# Nanobody swaps against endoribonuclease YbeY

The target is endoribonuclease YbeY from Cyanophyceae: MALLDLTVQMACSDRLPDLPWQDWLDRWLTDIQPQLPEDWQAPTYEACLRFVDDAEIQQLNRDYRQLDKPTDVLAFAALEDELALGFDPEEPLYLGDVIISVPTAQRQAQGHALETELVWLSAHGLLHLLGWDHPNEEQLAAMLTQQERWLQLVAVPVPPRWLDEVSQPPSSEP

The starting nanobody, numbered sequentially, is: QVQLVESGGGLVQAGGSLRLSCAASGSTSRIFSMGWYRQAPGKQRELVAAIYGKGPKIYADSVKGRFTLSRDNAKNTVYLQMNSLKPEDTAVYYCNVKLRRQYWGQGTQVTVSS

The predicted pose of the binder on its target:
């Protein structure tokens, strides 16, 4: 019996390979569940992974974050919102929705397969649904490290190129 | 502890209109999302339209421009206005409400005759 019941929605123009999203996100959730707060423990979880074109994610980004431009991933977390107060510990928990732009992911996949980028973004989105955030460099590094671990868990290599392209700290710190 | 009351389904000729309504009651603090899914015989349940509590709406490609989702926040009610109905819109339509968990209505049949 899977821990995560994932709904995968294909709402993009490009045809994507049939990847095992349900299995992969279930394995990631199983891996991290012992670390979740007691309030977030449940016998099963539910989430949605939605693949879209730039137009839809731009509209969502505008309406949700007030940024009228495409983005690679949006995470609508149900557990972090005050809307998620109150629960029955014996019932499934809804984690939220991860929305990924396929065209943006394609543009970002420089030197690796589109599929690898989509897996990377899916891992990023799931961590956001689970309350992870990156307001500073330390938390960003922790989040990226967890994403690398999760990709390795499902035998998807993390491309070295994107790690090499991260801006270095200023060489002369004032 | 959330109860959903659906209404508005039925039989309509192609090109016609219907309006579905779903009211959420009970322990309804702040709702994460409300919307509609549909399931035709032999097919998987699919998203039709949803509105997040923070305002954004999403629609299935097959209904964009024909269906309009709206929400009355005071009544925790979502409405689906379905215009220019086609036979392929024939399905059972399920209200879906998500808080910390999700709730489903009992379903309402929409039948579009040619």
């Amino acid at each position: 019996m899977a821990l995560l019941d994932l709904t995968v929605q294909m709402a993009c123009s490009d045809r994507l390979p049939d990847l095992p999203w349900q299995d992969w996100l279930d394995r990631w959730l199983t891996d991290i569940q012992p670390q979740l707060p007691e309030d977030w423990q449940a016998p099963t979880y539910e989430a949605c992974l939605r693949f879209v074109d730039d137009a839809e994610i731009q509209q969502l980004n505008r309406d949700y974050r007030q940024l009228d431009k495409p983005t690679d991933v949006l995470a609508f977390a149900a557990l972090e919102d005050e809307l998620a107060l109150g629960f029955d510990p014996e019932e499934p928990l809804y984690l939220g929705d991860v929305i990924i732009s396929v065209p943006t992911a394609q543009r970002q996949a420089q030197g690796h397969a589109l599929e690898t980028e989509l897996v990377w973004l899916s891992a990023h989105g799931l961590l956001h649904l689970l309350g992870w955030d990156h307001p500073n460099e330390e938390q960003l590094a922790a989040m990226l490290t967890q994403q690398e671990r999760w990709l390795q868990l499902v035998a998807v290599p993390v491309p070295p190129r994107w790690l090499d392209e991260v801006s270095q700290p200023p060489s002369s710190e004032p | 502890q959330v109860q959903l009351v659906e209404s508005g389904g039925g039989l309509v000729q192609a090109g016609g209109s219907l309006r579905l309504s779903c009211a959420a009651s009970g322990s309804t603090s702040r709702i994460f999302s409300m919307g509609w899914y549909r399931q035709a015989p032999g097919k998987q349940r699919e998203l039709v339209a949803a509105i997040y509590g923070k305002g954004p709406k999403i629609y299935a490609d097959s209904v964009k421009g024909r269906f309009t989702l709206s929400r009355d926040n005071a009544k925790n009610t979502v409405y689906l206005q379905m215009n220019s109905l086609k036979p392929e819109d024939t399905a059972v339509y399920y209200c879906n409400v998500k808080l910390r968990r999700q709730y489903w209505g009992q379903g309402t049949q929409v039948t579009v005759s040619s």

Every structure and effect here comes from comparing computed models, not from measurement.

## Lys98Thr

Is Lys98Thr favourable or unfavourable for binding?

Prediction: Strongly unfavourable. Lys98, in the nanobody's CDR3, lies against target Tyr94, and the mutant cannot be placed reliably. Short, branched threonine may lack the reach to cover that ring. The starting design remains the running best.

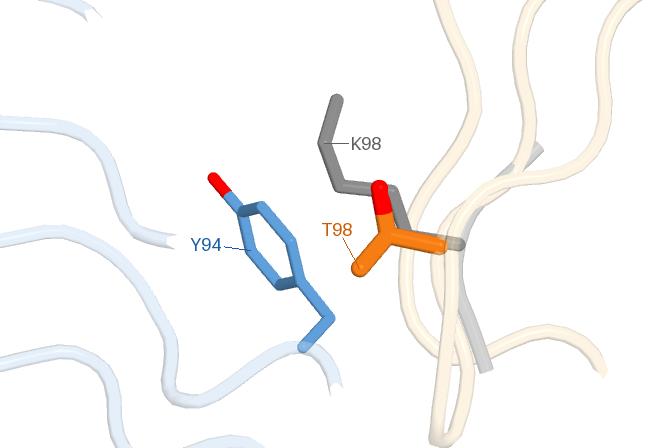
Lys98Thr beside Tyr94, overlaid on the earlier pose, with the old side chain gray, the new orange and target residues blue. Each close-up shows one of several predicted models, with close polar atoms joined by dashes; the discussion ignores those that don't recur across predictions.

## Arg100Tyr

Does Arg100Tyr compromise binding?

Prediction: Yes, severely. Arg100 in CDR3 hydrogen-bonds to the backbone of target Asp39, rests against Ala84, Phe87 and Leu93, and pairs backbones with Tyr94. The mutant's position is uncertain. A rigid ring probably cannot replace arginine's flexible stem and hydrogen-bonding tip.

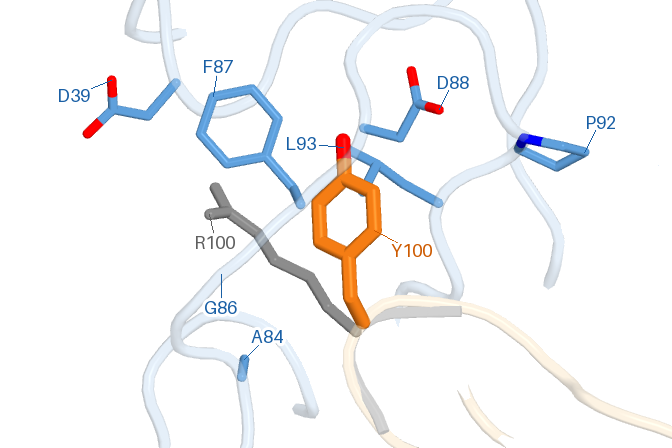
Arg100Tyr overlaid on the earlier pose, near target Asp39, Phe87 and Leu93.

## Gln102Arg

Which binds more strongly, Gln102Arg or the running best?

Prediction: The running best, by far. Gln102 in CDR3 touches and hydrogen-bonds to target Glu46. Arginine might seem a natural partner for glutamate, yet no dependable arrangement emerges. Fit may matter more than charge here.

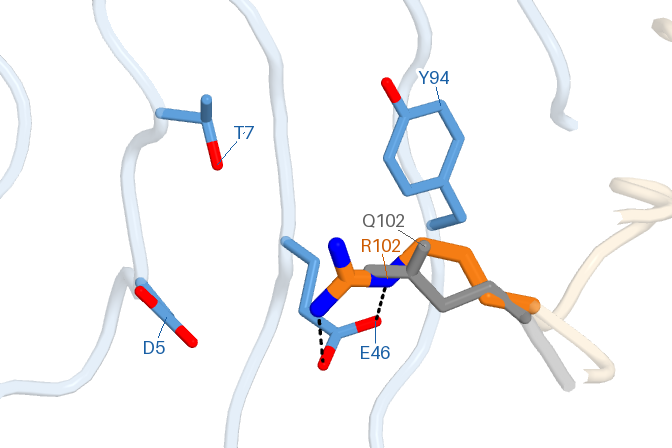
Gln102Arg with target Glu46 and Tyr94.

## Arg30Tyr + Ile58Leu

Does Arg30Tyr + Ile58Leu favour or disfavour binding?

Prediction: It does neither. In CDR1, Tyr30 gives up arginine's salt bridge to target Glu82, keeps Leu83 and adds Ala84. In CDR2, Leu58 keeps target Leu60 but loses Arg50, while nanobody Lys57 loses its backbone hydrogen bond to target Gln59. Gains and losses may cancel, and neither swap is kept.

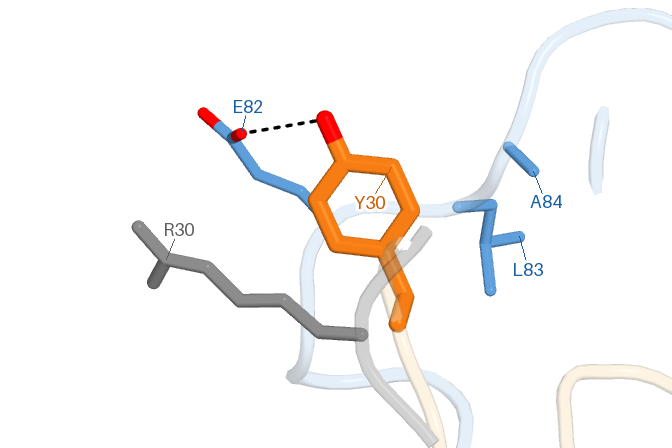
Arg30Tyr with target Glu82, Leu83 and Ala84.

## Lys54Met + Leu99Phe

Is Lys54Met + Leu99Phe favourable for binding?

Prediction: Unfavourable. Lys54 in CDR2 lies against target Tyr64 and forms a salt bridge with Asp81, while Leu99 in CDR3 only grazes Ala78 and Tyr94. The mutant has no trustworthy placement. Either the lost charge or the added bulk could be responsible.

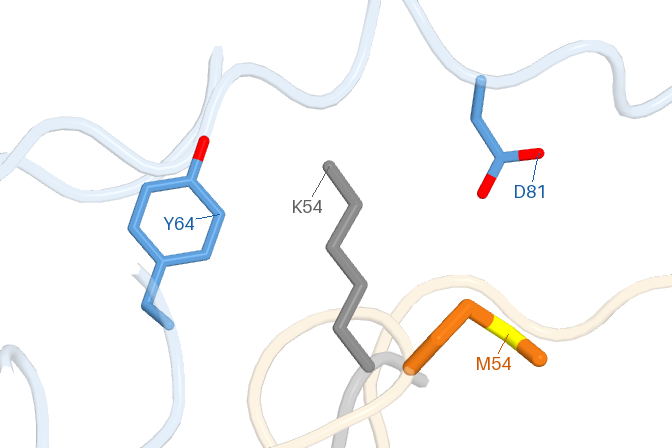
Lys54Met with target Tyr64 and Asp81.

## Lys57Tyr

Is binding compromised by Lys57Tyr?

Prediction: Yes, badly. Lys57 in CDR2 makes a backbone hydrogen bond to target Gln59, which tyrosine could in principle preserve. The mutant nevertheless fails to dock convincingly, and the contacts do not explain why.

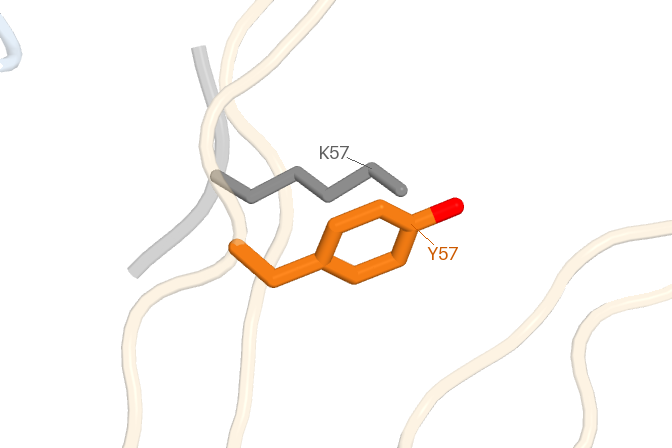
Lys57Tyr, with no target residue near enough to draw.

## Arg30Tyr + Arg100Lys

How does Arg30Tyr + Arg100Lys rank against the running best?

Prediction: The running best binds much more strongly. The swaps remove the arginines facing target Glu82 and Asp39, and the complex becomes uncertain. Tyr30 was tolerated alongside Leu58, so suspicion falls on Lys100, although it is not isolated. Lysine keeps the charge but lacks arginine's broad, flat tip.

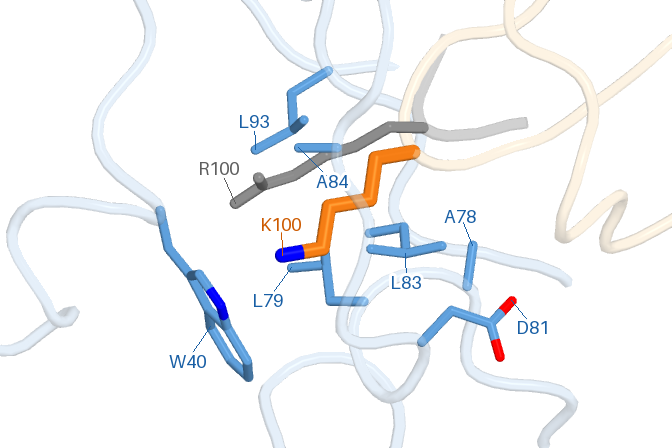
Arg100Lys with target Ala78, Asp81, Ala84 and Leu93.

## Ser33Gln

Does Ser33Gln favour or disfavour binding?

Prediction: It favours binding greatly. Ser33 in CDR1 has no lasting contact with the target, whereas Gln33 hydrogen-bonds to target Asp97. The longer side chain apparently brings an amide within reach of a carboxylate that nanobody Tyr52 also engages. This mutant becomes the running best.

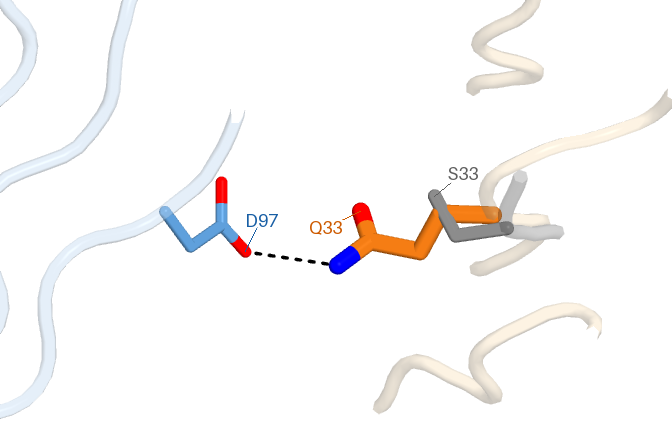
Ser33Gln with target Asp97.

## Phe32Leu + Lys98Phe

Is Phe32Leu + Lys98Phe favourable or unfavourable for binding?

Prediction: Very unfavourable. Phe32 in CDR1 covers target Phe76, Ala77, Ala78, Tyr94, Gly96 and Asp97, and Lys98 also leans on Tyr94. With both replaced, no reliable complex forms. The swaps disturb the same patch, and their effects cannot be separated.

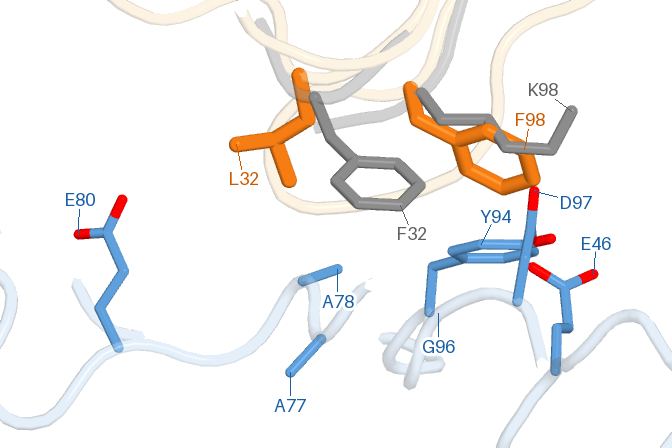
Phe32Leu + Lys98Phe overlaid on the earlier pose, near target Ala78, Tyr94 and Asp97.

## Arg30Gly

Does Arg30Gly compromise binding?

Prediction: Yes. Glycine loses the salt bridge to target Glu82 and supplies nothing in return. CDR3 also shifts: Arg100 trades target Leu93 for Leu79, and Arg101 meets Phe87. Since Tyr30 gave up the same bridge without a net penalty, its loss may be only part of the cause.

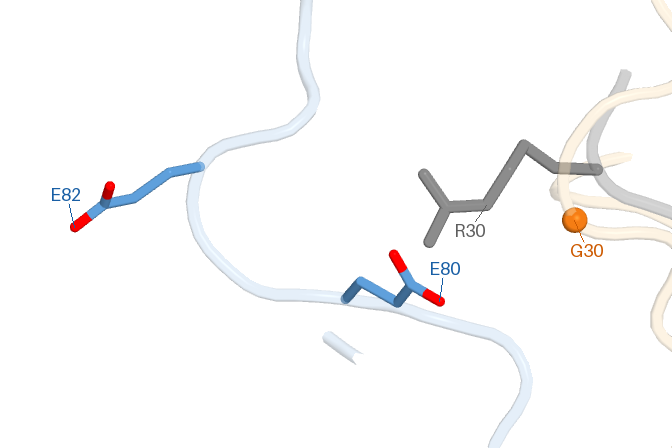
Arg30Gly with target Glu80 and Glu82.

## Arg30Tyr + Phe32Leu

Which binds more strongly, Arg30Tyr + Phe32Leu or the running best?

Prediction: The running best. Tyr30 touches target Asp81 instead of bridging to Glu82. Leu32 retains Phe76, Ala78 and Tyr94 but loses Ala77, Gly96 and Asp97, suggesting it underfills the site. Hydrogen bonds from nanobody Lys54 to target Tyr64 and from Arg100 to Asp39 also vanish, and new contacts elsewhere evidently fail to compensate.

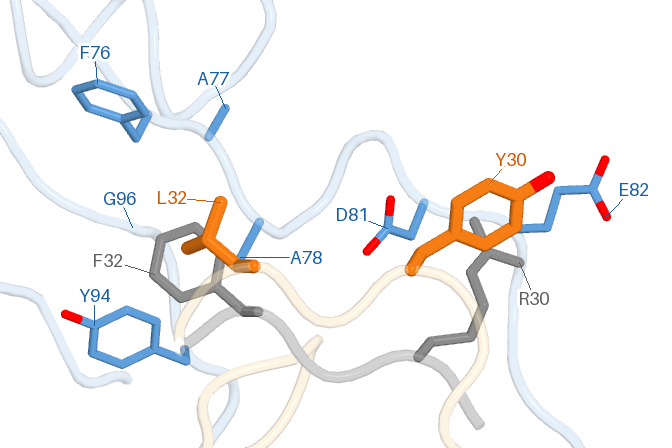
Arg30Tyr + Phe32Leu with target Phe76, Asp81, Glu82 and Tyr94.

## Lys98Trp + Arg100Trp

Does Lys98Trp + Arg100Trp favour or disfavour binding?

Prediction: It strongly disfavours binding. Lys98 and Arg100 hold CDR3 against target Leu93 and Tyr94, and the mutant's placement is unresolved. Bulky, uncharged rings plausibly fit poorly where slender, positive side chains lay, though neither swap is tested alone.

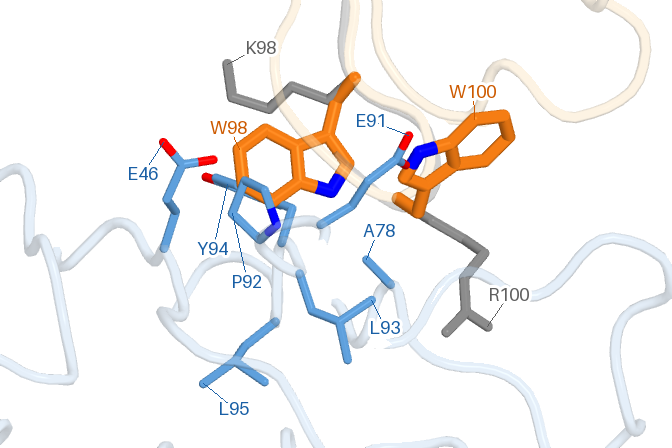
Lys98Trp + Arg100Trp overlaid on the earlier pose, near target Glu46, Leu93 and Tyr94.

## Arg100Glu

Is Arg100Glu favourable for binding?

Prediction: Highly unfavourable, with no credible docking. Glutamate cannot donate arginine's hydrogen bond to the target's Asp39 backbone, and it brings negative charge to an acidic surface. Mutants carrying Tyr, Lys or Trp here also fare badly, so arginine's shape probably matters as well as its charge.

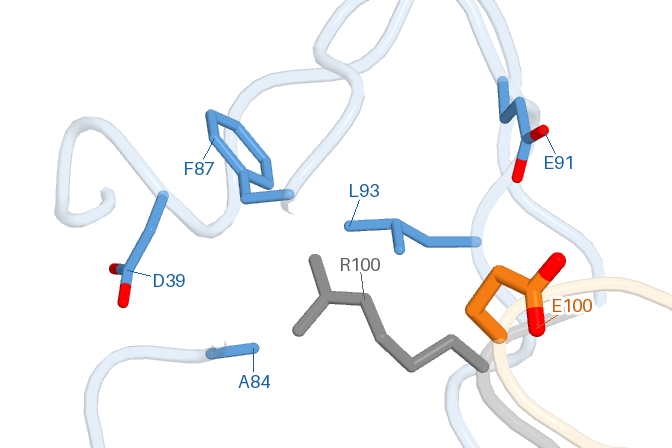
Arg100Glu overlaid on the earlier pose, near target Asp39, Phe87 and Glu91.

## Gly53Ser + Tyr59Gly

Is binding compromised by Gly53Ser + Tyr59Gly?

Prediction: No, it is strengthened. Both swaps lie in CDR2. Position 53 makes no persistent target contact before or after, and Gly59 keeps the backbone hydrogen bond to target Arg50, which needs no side chain. Nanobody Phe32 loses target Asp97, and Arg100 loses its bond to Asp39, so the contacts leave the gain unexplained. Both swaps join Gln33 in the running best.

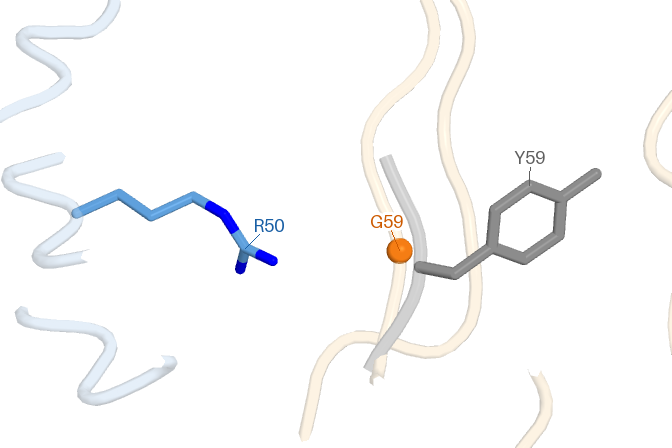
Tyr59Gly with target Arg50.

## Gln33Ser + Gly59Tyr

How does Gln33Ser + Gly59Tyr rank against the running best?

Prediction: The running best binds more strongly. Ser33 loses the hydrogen bond to target Asp97, and Tyr59 merely brushes Arg50, without the backbone bond. This agrees with the earlier benefit of Gln33, but does not reveal each reversal's share.

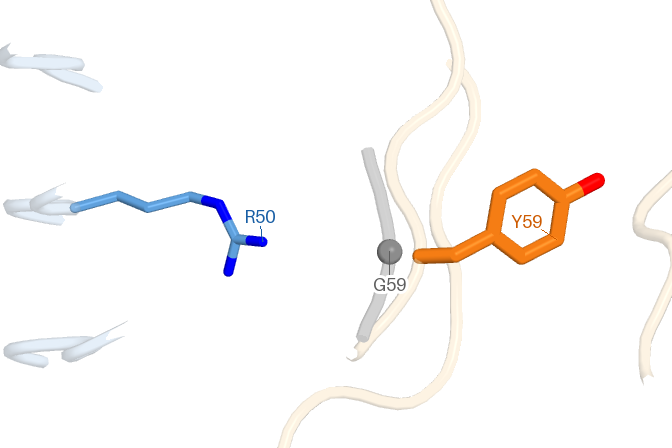
Gly59Tyr with target Arg50.

## Arg30Gly

Does Arg30Gly favour or disfavour binding now that Ser53 and Gly59 are present?

Prediction: It does neither. The salt bridge to target Glu82 disappears again, this time with no other contact changes. The bridge seems dispensable here, showing that a swap's effect can depend on the rest of the binder. The running best keeps Arg30.

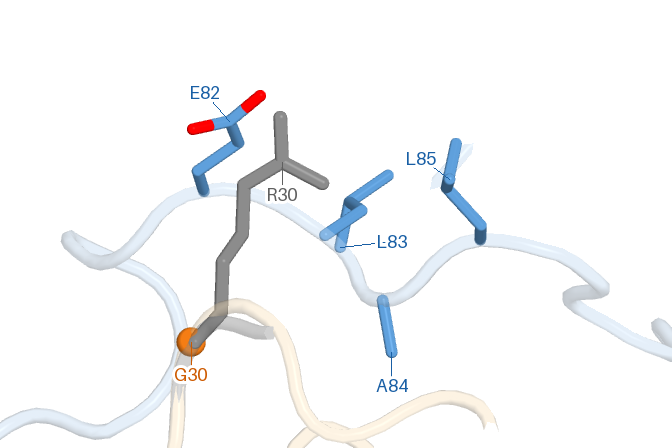
Arg30Gly with target Glu82, Leu83 and Ala84.

## Phe32Leu

Is Phe32Leu alone favourable or unfavourable for binding?

Prediction: Sharply unfavourable. Leu32 keeps only target Phe76, losing Ala77, Ala78, Tyr94 and Gly96. Nanobody Pro56 slips from target Tyr64 and Phe76 to Leu60, and framework Leu47 leaves Gln9. New bonds from Lys98 to target Tyr94 and Asp97 do not make up the difference. The broad aromatic ring appears to seat the wider interface.

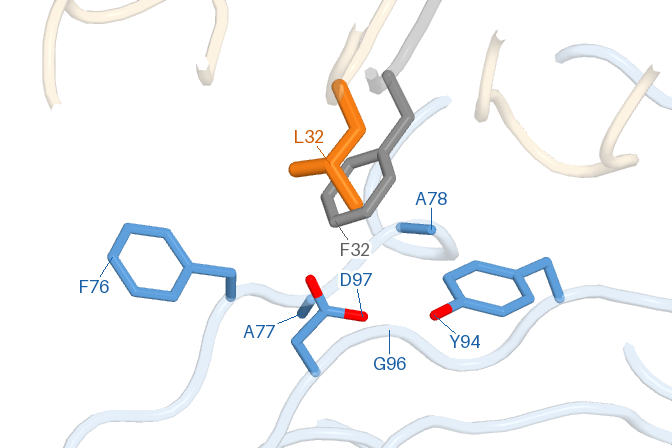
Phe32Leu with target Phe76, Ala78, Tyr94 and Gly96.

## Arg30Asn + Gln102Ser

Does Arg30Asn + Gln102Ser compromise binding?

Prediction: Yes. Asn30 loses the bridge to target Glu82 and only skims Leu83, while Ser102 loses the hydrogen bond to Glu46. Since Gly30 is tolerated in this background, the shortened side chain at 102 is the likelier cause, though unproven.

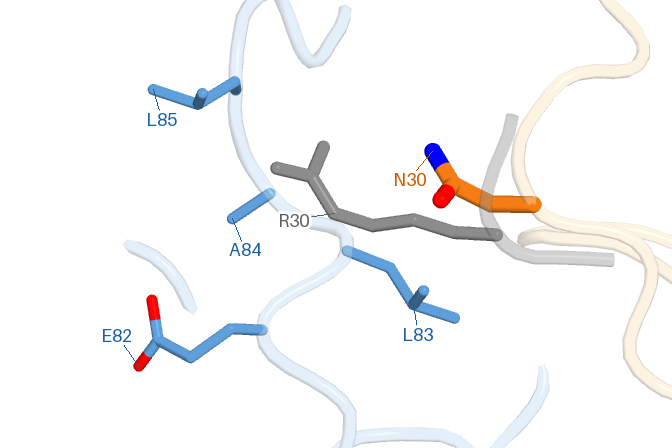
Arg30Asn with target Glu82, Leu83 and Ala84.

## The resulting design

The best design overall carries Ser33Gln + Gly53Ser + Tyr59Gly and is predicted to bind far better than the start, in a confidently modelled complex.

Its sequence is: QVQLVESGGGLVQAGGSLRLSCAASGSTSRIFQMGWYRQAPGKQRELVAAIYSKGPKIGADSVKGRFTLSRDNAKNTVYLQMNSLKPEDTAVYYCNVKLRRQYWGQGTQVTVSS

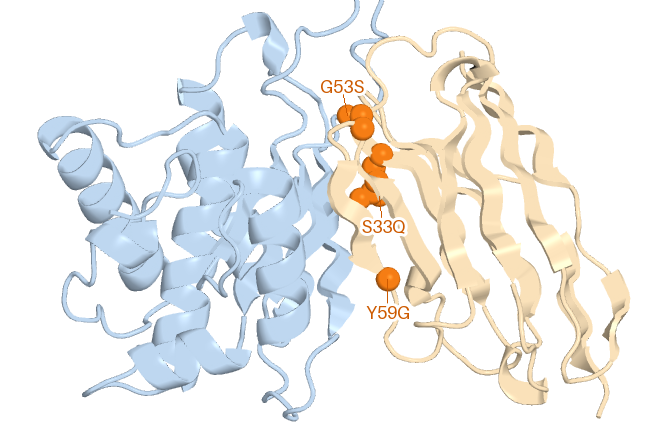
The final complex, with the target pale blue, the nanobody pale orange and the changed side chains as orange spheres.

## What YbeY wants from a binder

The predictions favour an aromatic Phe32 over the target's Phe76, Ala78 and Tyr94 patch, with Gln33 and Tyr52 hydrogen-bonding to target Asp97. In CDR3 they favour long, flexible side chains: Lys98 against target Tyr94, Arg100 along Phe87 and Leu93, and Gln102 reaching Glu46. Arg101, never varied, bridges to target Glu91.

In CDR2 they favour Ser53 with Gly59, whose backbone meets target Arg50, and retaining Lys54 beside target Tyr64 and Glu80. Position 30 is more forgiving, depending on context. The models argue against leucine at 32, tyrosine at 57, threonine or large rings at 98, arginine or probably serine at 102, and every replacement tried for Arg100.